The target is a bacterial acyl-CoA thioester hydrolase.

Target sequence: MQTPKGELTIQTLAMPLNTNANGDIFGGWIVSQMDLAAGVLAKRISHGRVATVAINSMTFLKPVHVGDVVSCHVELVKVGNTSMTIRVEVWAYSSIKMEKYQVTEGIFVFVAIDENGKPRQVPKTQ

Starting binder sequence: MRRVYARLARGRVIKVDILDEFSQRQAEDIAKGLLRVFKRNGAEVLSVEVVNMDTGEVTDIPLTAS

Modelled complex:
Amino acid sequence: MQTPKGELTIQTLAMPLNTNANGDIFGGWIVSQMDLAAGVLAKRISHGRVATVAINSMTFLKPVHVGDVVSCHVELVKVGNTSMTIRVEVWAYSSIKMEKYQVTEGIFVFVAIDENGKPRQVPKTQ
Amino acid sequence: MRRVYARLARGRVIKVDILDEFSQRQAEDIAKGLLRVFKRNGAEVLSVEVVNMDTGEVTDIPLTAS
């Protein structure tokens, strides 16, 4: 049995307001949740503003359905001079099927930025 | 399967793989989400396409979509 890797950051219920006209949960909403979740970790590491600058890989494995509990797990992969590479997994729990399954995975790159939107160094330790 | 290609300034290309449990419309929704993330962060996005890797069909995502 697979378990999520990384720190749980966002957990939310997939609601009808997150659906397209056909009743499918928007994949774009999942991308936004991933970006928000990884951004929380990036802001914590950098002690300030960050911007997403790249997604090195991303795979959508299975769709989310209304009523599923969606969980975003994040893991720091590396820290560069101004950048942070963060892995994100999204998992869904279906109460109908009584099972948990992986929805997506992706690698996001953030840059620490100053108030003018220019890159700044990620603080070293402590 | 389908694949999203997002082409950004300076030769950057972002690829997202989308497995067959997703419909064409769901793949387009994912592509719009990618566009929104990069635009919100100030990236210059040159194109976003959804490619059906089985048929070769290409769907361009309007850069005004989000």
């Amino acid at each position: 049995m697979q378990t999520p890797k990384g720190e749980l950051t966002i957990q939310t219920l997939a609601m009808p307001l997150n659906t397209n006209a056909n009743g499918d949960i928007f994949g774009g909403w999942i991308v936004s949740q991933m970006d928000l979740a990884a951004g929380v970790l990036a802001k914590r590491i950098s002690h300030g503003r960050v911007a997403t600058v790249a997604i090195n890989s991303m795979t959508f494995l299975k769709p989310v359905h209304v009523g599923d509990v969606v969980s975003c797990h994040v893991e720091l992969v590396k820290v560069g001079n101004t950048s942070m590479t963060i892995r994100v997994e999204v998992w869904a729990y279906s109460s109908i099927k009584m099972e948990k399954y992986q929805v997506t995975e992706g690698i996001f790159v953030f840059v620490a930025i100053d108030e003018n939107g220019k890159p700044r160094q990620v603080p070293k330790t402590q | 399967m389908r694949r999203v290609y997002a082409r950004l300034a300076r030769g950057r290309v972002i690829k997202v793989d989308i497995l067959d449990e997703f419909s064409q419309r769901q793949a387009e929704d994912i592509a719009k989400g990618l566009l929104r993330v990069f635009k919100r962060n100030g990236a210059e996005v040159l194109s976003v396409e959804v490619v059906n890797m089985d048929t070769g069909e290409v769907t361009d995502i309007p850069l005004t979509a989000s």

Every structure and outcome described here was computed, and none was measured.

## Design 1

The Asp29→Glu/Arg40→Ala change was predicted to hurt binding relative to the starting binder, the first baseline. In the binder's helix, Asp29 had hydrogen-bonded to target Asn20 and rested against target Phe26, whereas the longer glutamate only grazed both. Alanine gave up Arg40's salt bridge to target Asp35. Either loss could have been responsible.

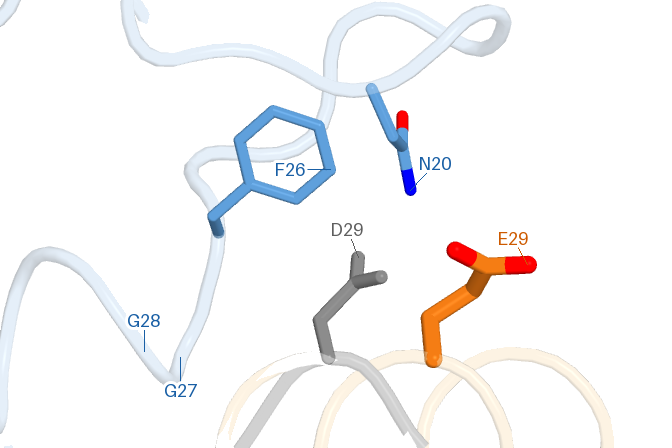
Asp29→Glu near target Asn20, Phe26, Gly27 and Gly28, with the old side chain gray, the new one orange and target residues blue. The close-ups each come from a single predicted structure, whose polar contacts are dashed; the text follows the consensus of the predictions, so the two can differ.

## Design 2

Once Ile18→Leu/Phe38→Ile was in the sequence, predicted affinity was lower. Leucine kept strand position 18 against target Phe60. In the helix, however, isoleucine lost Phe38's contacts with target Ala54 and Ile55, suggesting that the shorter side chain could not reach this hydrophobic patch.

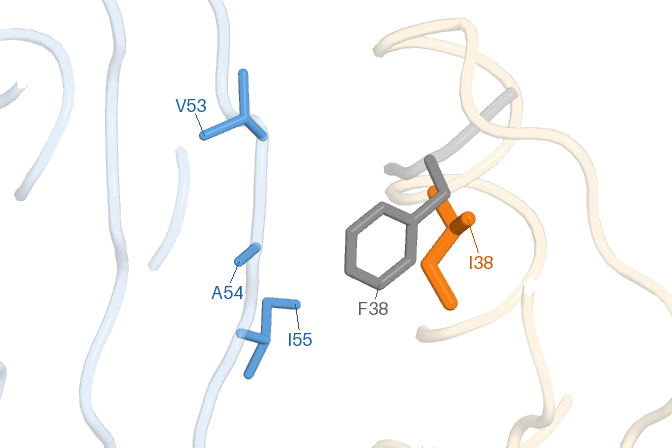
Phe38→Ile near target Val53, Ala54 and Ile55.

## Design 3

Phe22→Asp was expected to lower affinity for the target. From a binder loop, the aromatic ring had lain against target Phe60, Leu61, Lys62 and Pro63. Aspartate made no lasting contact, and binder Val16 and Ile18 also lost hold of Phe60. A small, charged group was probably a poor match for this largely nonpolar surface.

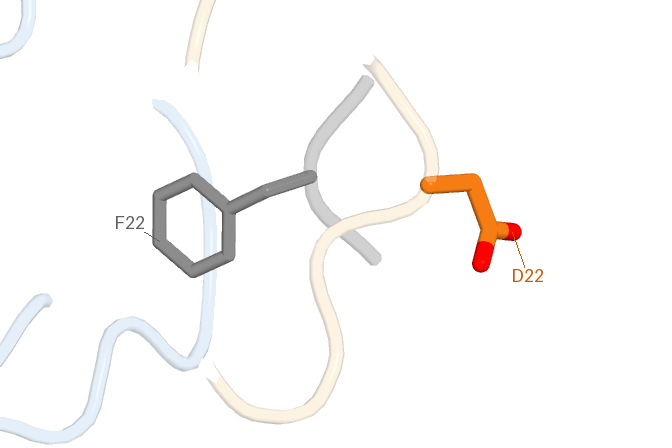
Phe22→Asp, with the old binder laid onto the new pose and no target residue close enough to draw.

## Design 4

Carrying Leu34→Lys, the binder was predicted to bind far worse than the baseline, and it could not be placed reliably on the target. The helix's Leu34 had only brushed target Val31 and Ile55, so lost contacts explained little. Lysine may have put a charge in a hydrophobic space or disturbed the binder's fold.

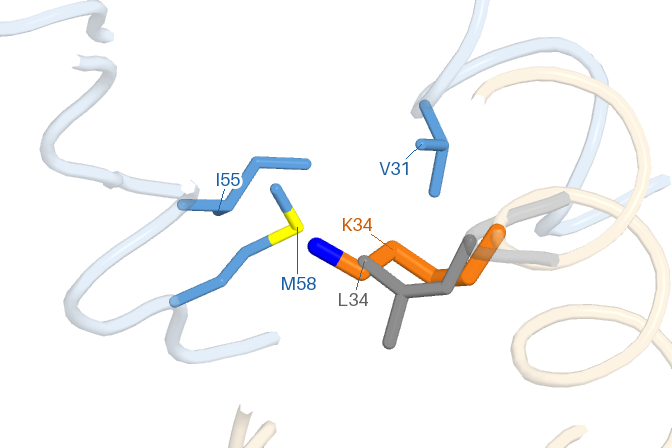
Leu34→Lys near target Val31, Ile55 and Met58.

## Design 5

The Asp17→Lys change seemed to help predicted binding, and this design became the baseline. Strand position 17 kept its backbone hydrogen bonds to target Met58 and Phe60, while lysine added contact with target Thr59. Its long, flexible chain plausibly covered the neighboring strand better than aspartate had.

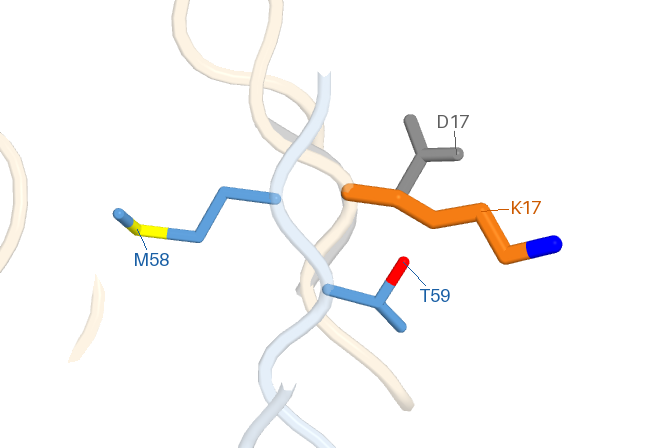
Asp17→Lys beside target Met58 and Thr59.

## Design 6

With Lys17→Phe/Ile30→Met in place, predicted affinity was much lower, and no trustworthy pose emerged. Lys17 had paired with the target strand and touched its Thr59, while Ile30, in the binder's helix, had sat against target Gly27 and Phe60. Without a pose, the damage could not be traced to either mutation.

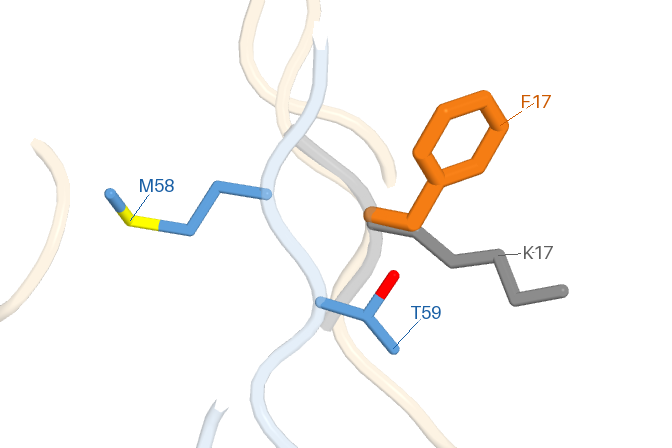
Lys17→Phe near target Met58 and Thr59.

## Design 7

Ile18→Thr/Phe22→Met was expected to weaken binding. Threonine still touched target Phe60, and methionine reached the same stretch from Phe60 to Pro63 as the ring had. Less hydrophobic bulk may have meant a looser fit, though binder Gln26 also left target Asp24, and binder Asn41 lost its hydrogen bond to the backbone of target Thr52.

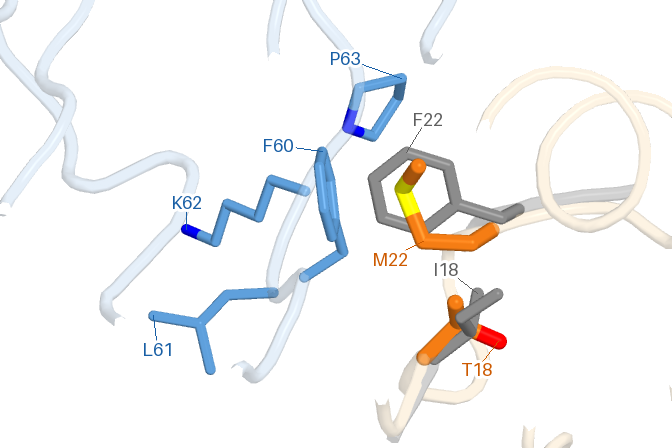
Phe22→Met and Ile18→Thr beside target Phe60, Leu61, Lys62 and Pro63.

## Design 8

Carrying Phe22→Asn/Arg25→Tyr, the binder fell below the baseline in predicted binding. Asparagine abandoned Phe22's patch. In the helix, Arg25 had touched target Asn22, but tyrosine lay against target Gly27, Ile30, Phe60, Lys62 and Pro63 and hydrogen-bonded to the backbone of Lys62 and Val64. These gains apparently did not offset the losses, which included binder Ile18's contact with Phe60.

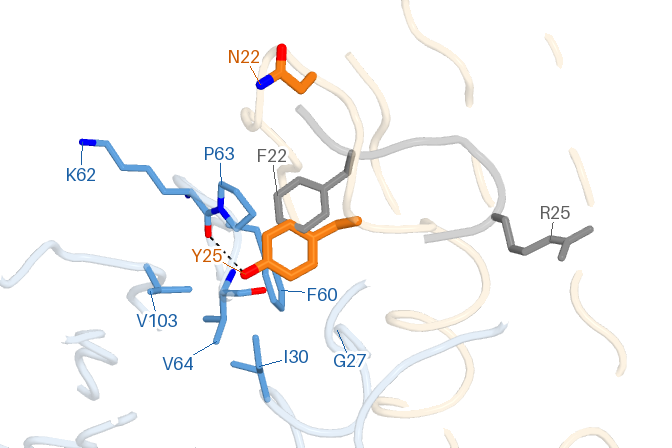
Arg25→Tyr and Phe22→Asn near target Gly27, Ile30, Phe60, Lys62, Pro63, Val64 and Val103, with the old binder laid onto the new pose.

## Design 9

The Leu19→Lys/Val37→Leu change appeared to help predicted binding greatly, and both mutations entered the baseline. At loop position 19, lysine preserved the backbone hydrogen bond to target Phe60 and the contact with target Leu61. In the helix, leucine stayed against target Asp35 but lost valine's contact with target Thr52. The contacts did not explain the gain, and neither mutation was tested alone.

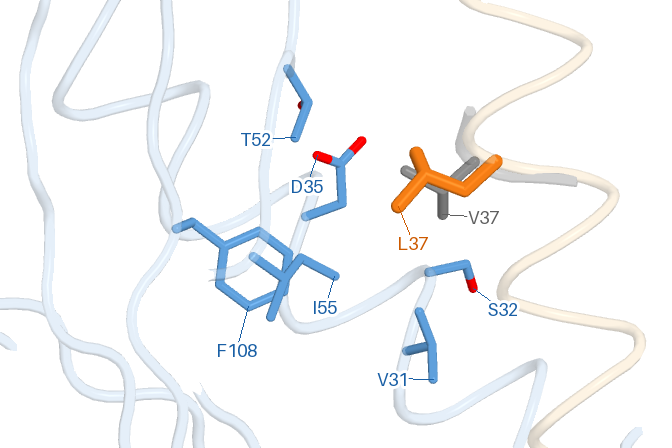
Val37→Leu near target Val31, Ser32, Asp35, Thr52, Ile55 and Phe108.

## Design 10

Once Lys15→Leu/Gly33→Glu was introduced, predicted affinity was far lower. Strand position 15 only skimmed target Ser57 and Met58, before and after. Glutamate pressed against target Gly28 and Val31, which the helix's glycine had hardly met. The helix may pass too close here to accommodate a large, charged side chain.

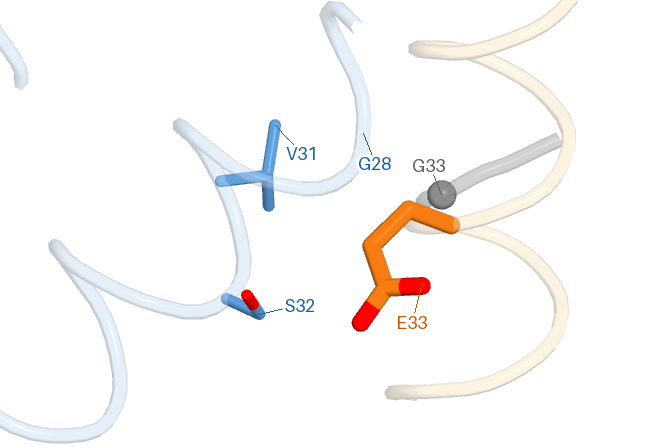
Gly33→Glu near target Gly28, Val31 and Ser32.

## Design 11

Val58→Thr in the binder was expected to leave affinity about intact, and the baseline was kept. Neither side chain at this strand position made lasting contact with the target, so a swap between similar shapes probably mattered little.

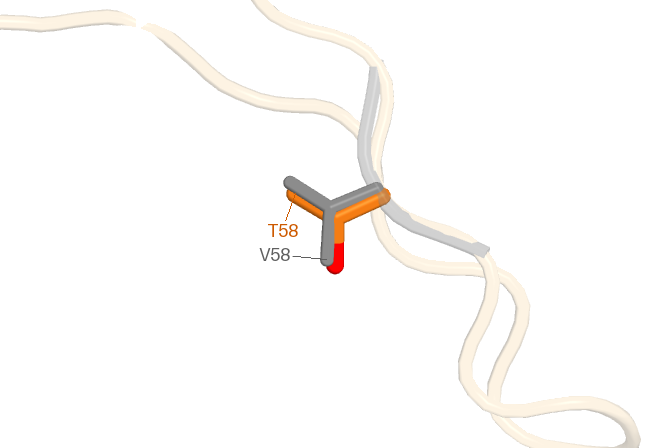
Val58→Thr, with no target residue close enough to draw.

## Design 12

Carrying Ile14→Met/Glu21→Arg, the binder was predicted to bind worse than the baseline. On the strand, methionine kept Ile14's contact with target Ile55 but lost target Ala54. In the loop, Glu21 had grazed target Leu61, Lys62 and Pro63, and arginine brought a positive charge close to Lys62. Repulsion, poorer packing or both could account for the decline.

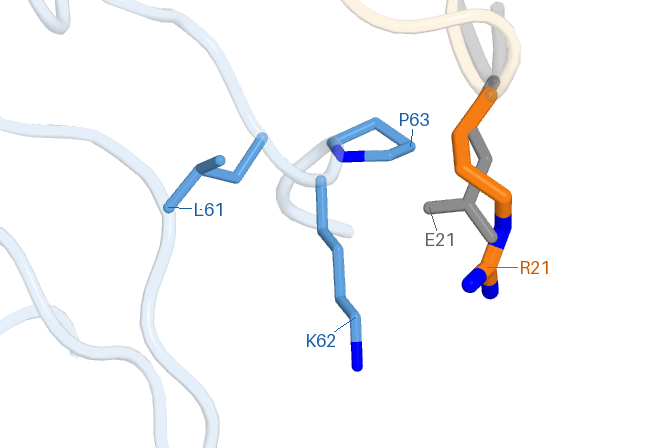
Glu21→Arg near target Leu61, Lys62 and Pro63.

## Design 13

The Asp29→Leu/Asn41→Ser change seemed to hurt predicted binding badly. Leucine touched target Asn20 and Phe26 but could not reproduce aspartate's hydrogen bond to Asn20. Farther along the helix, the shorter serine lost Asn41's hydrogen bond to the backbone of target Thr52. As in design 1, giving up both bonds accompanied a decline, suggesting that precise polar contacts mattered here.

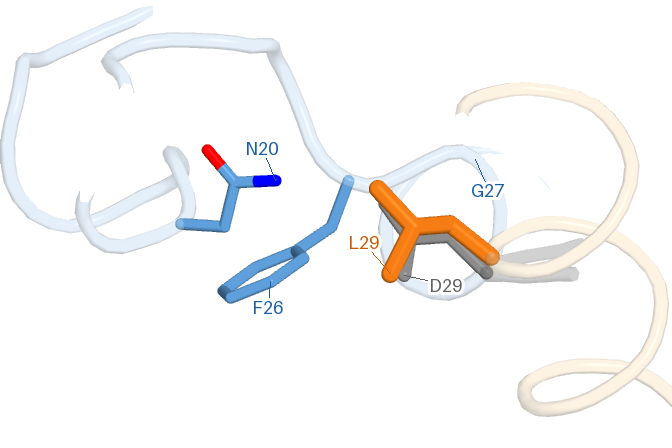
Asp29→Leu near target Asn20, Phe26 and Gly27.

## Design 14

With Asp20→Pro/Ala43→Leu in the sequence, predicted affinity was higher, and this design became the baseline. Neither original loop residue had held the target. Leucine now reached target Val53, although binder Phe38 lost contact with Val53 and Ala54. Proline stayed clear of the target but may have stiffened its loop, so either mutation could have contributed.

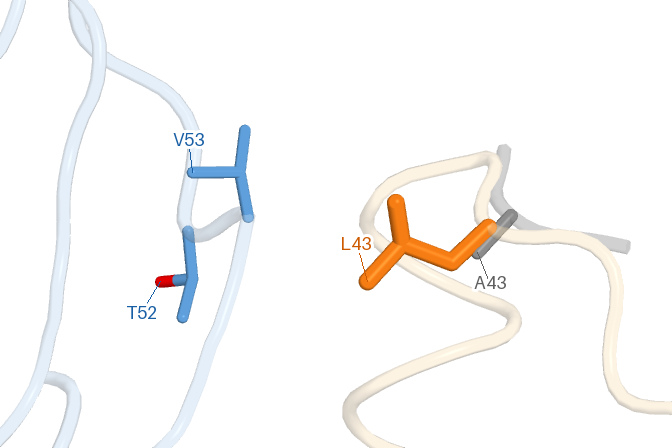
Ala43→Leu beside target Thr52 and Val53.

## Design 15

Ile18→Thr/Lys19→Asp was expected to lower affinity sharply. The smaller, more polar threonine all but let go of target Phe60. Aspartate retained the backbone hydrogen bond to Phe60 and the contact with target Leu61. Thinner hydrophobic cover was a plausible cause, as in design 7, though the charge reversal could also have mattered.

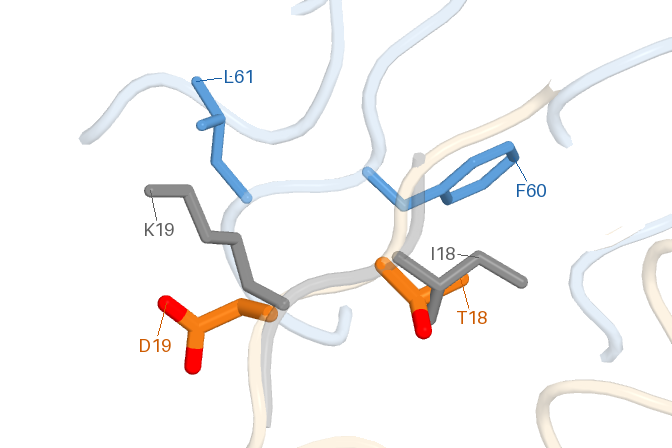
Lys19→Asp and Ile18→Thr near target Phe60 and Leu61.

## Design 16

Carrying Phe22→Met/Leu43→Glu, the binder was predicted to bind much worse than the baseline. Methionine again kept the contacts from target Phe60 to Pro63, but binder Ile18 lost Phe60. Glutamate gave up leucine's contact with target Val53, probably because a carboxylate is a poor partner for a nonpolar side chain.

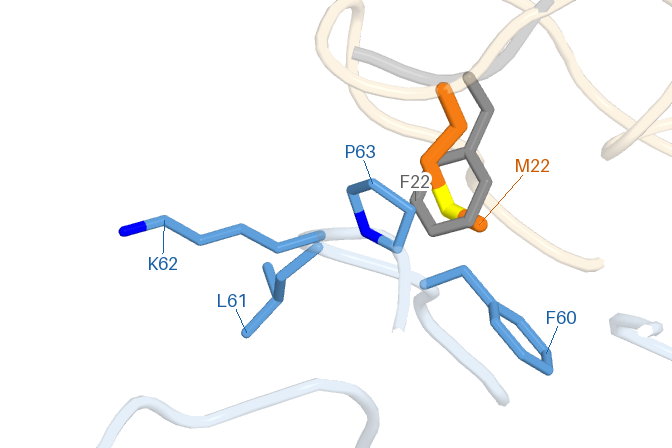
Phe22→Met beside target Phe60, Leu61, Lys62 and Pro63.

## Design 17

The Leu43→His change seemed to do little to predicted binding, and the baseline kept its leucine. Histidine maintained contact with target Val53 and added a hydrogen bond to the backbone of target Thr52. Covering Val53 with a sizable, largely uncharged side chain appeared to be enough.

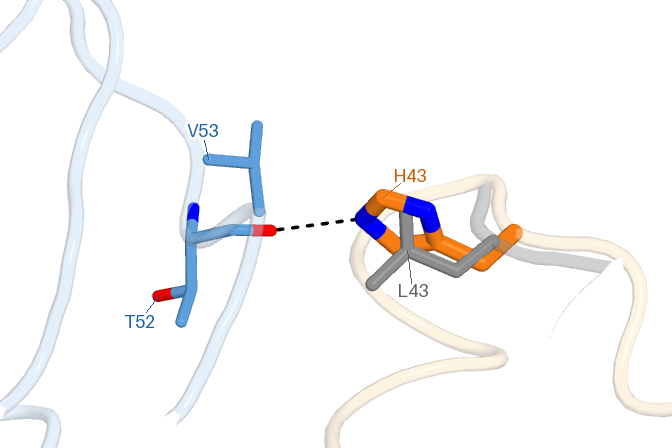
Leu43→His beside target Thr52 and Val53.

## What this target wants

The best binder was design 14, carrying Asp17→Lys/Leu19→Lys/Asp20→Pro/Val37→Leu/Ala43→Leu. It had a confidently modelled interface and was predicted to bind far better than the starting binder.

Final binder sequence: MRRVYARLARGRVIKVKIKPEFSQRQAEDIAKGLLRLFKRNGLEVLSVEVVNMDTGEVTDIPLTAS

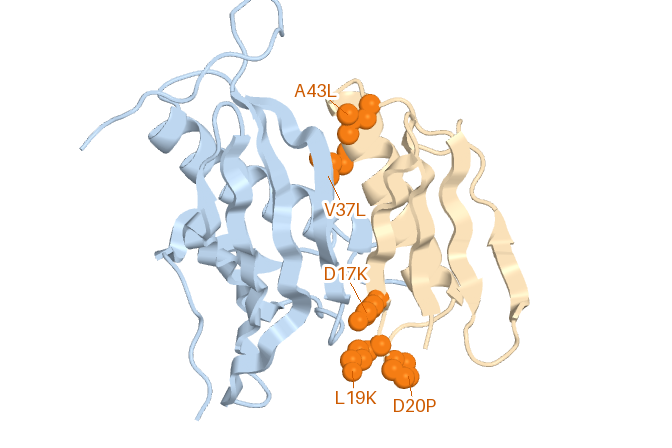
The final complex, with the target pale blue, the binder pale orange and side chains that differ from the start as orange spheres.

The predictions favored a binder strand paired with the target's exposed backbone, through binder positions 17 and 19 at target Met58 and Phe60, with binder Arg12 bonding to the backbone of target Val53. Lysine was favored at 17, as was Lys19 together with Leu37.

They also favored hydrophobic cover. Binder Val16, Ile18, Phe22 and Ile30 surrounded target Phe60, and every design that replaced Phe22 fared worse. Binder Ile14 and Phe38 covered target Ile55, while leucine or histidine at 43 covered target Val53. Short polar side chains supplied hydrogen bonds, from binder Asp29 to target Asn20 and from binder Asn41 to target Thr52.

The clearest things to avoid were aspartate at binder position 22 and lysine at 34, each tested alone. Paired mutations also argued, less firmly, against threonine at 18, isoleucine at 38, glutamate at 33 or 43, and a positive charge at 21 beside target Lys62.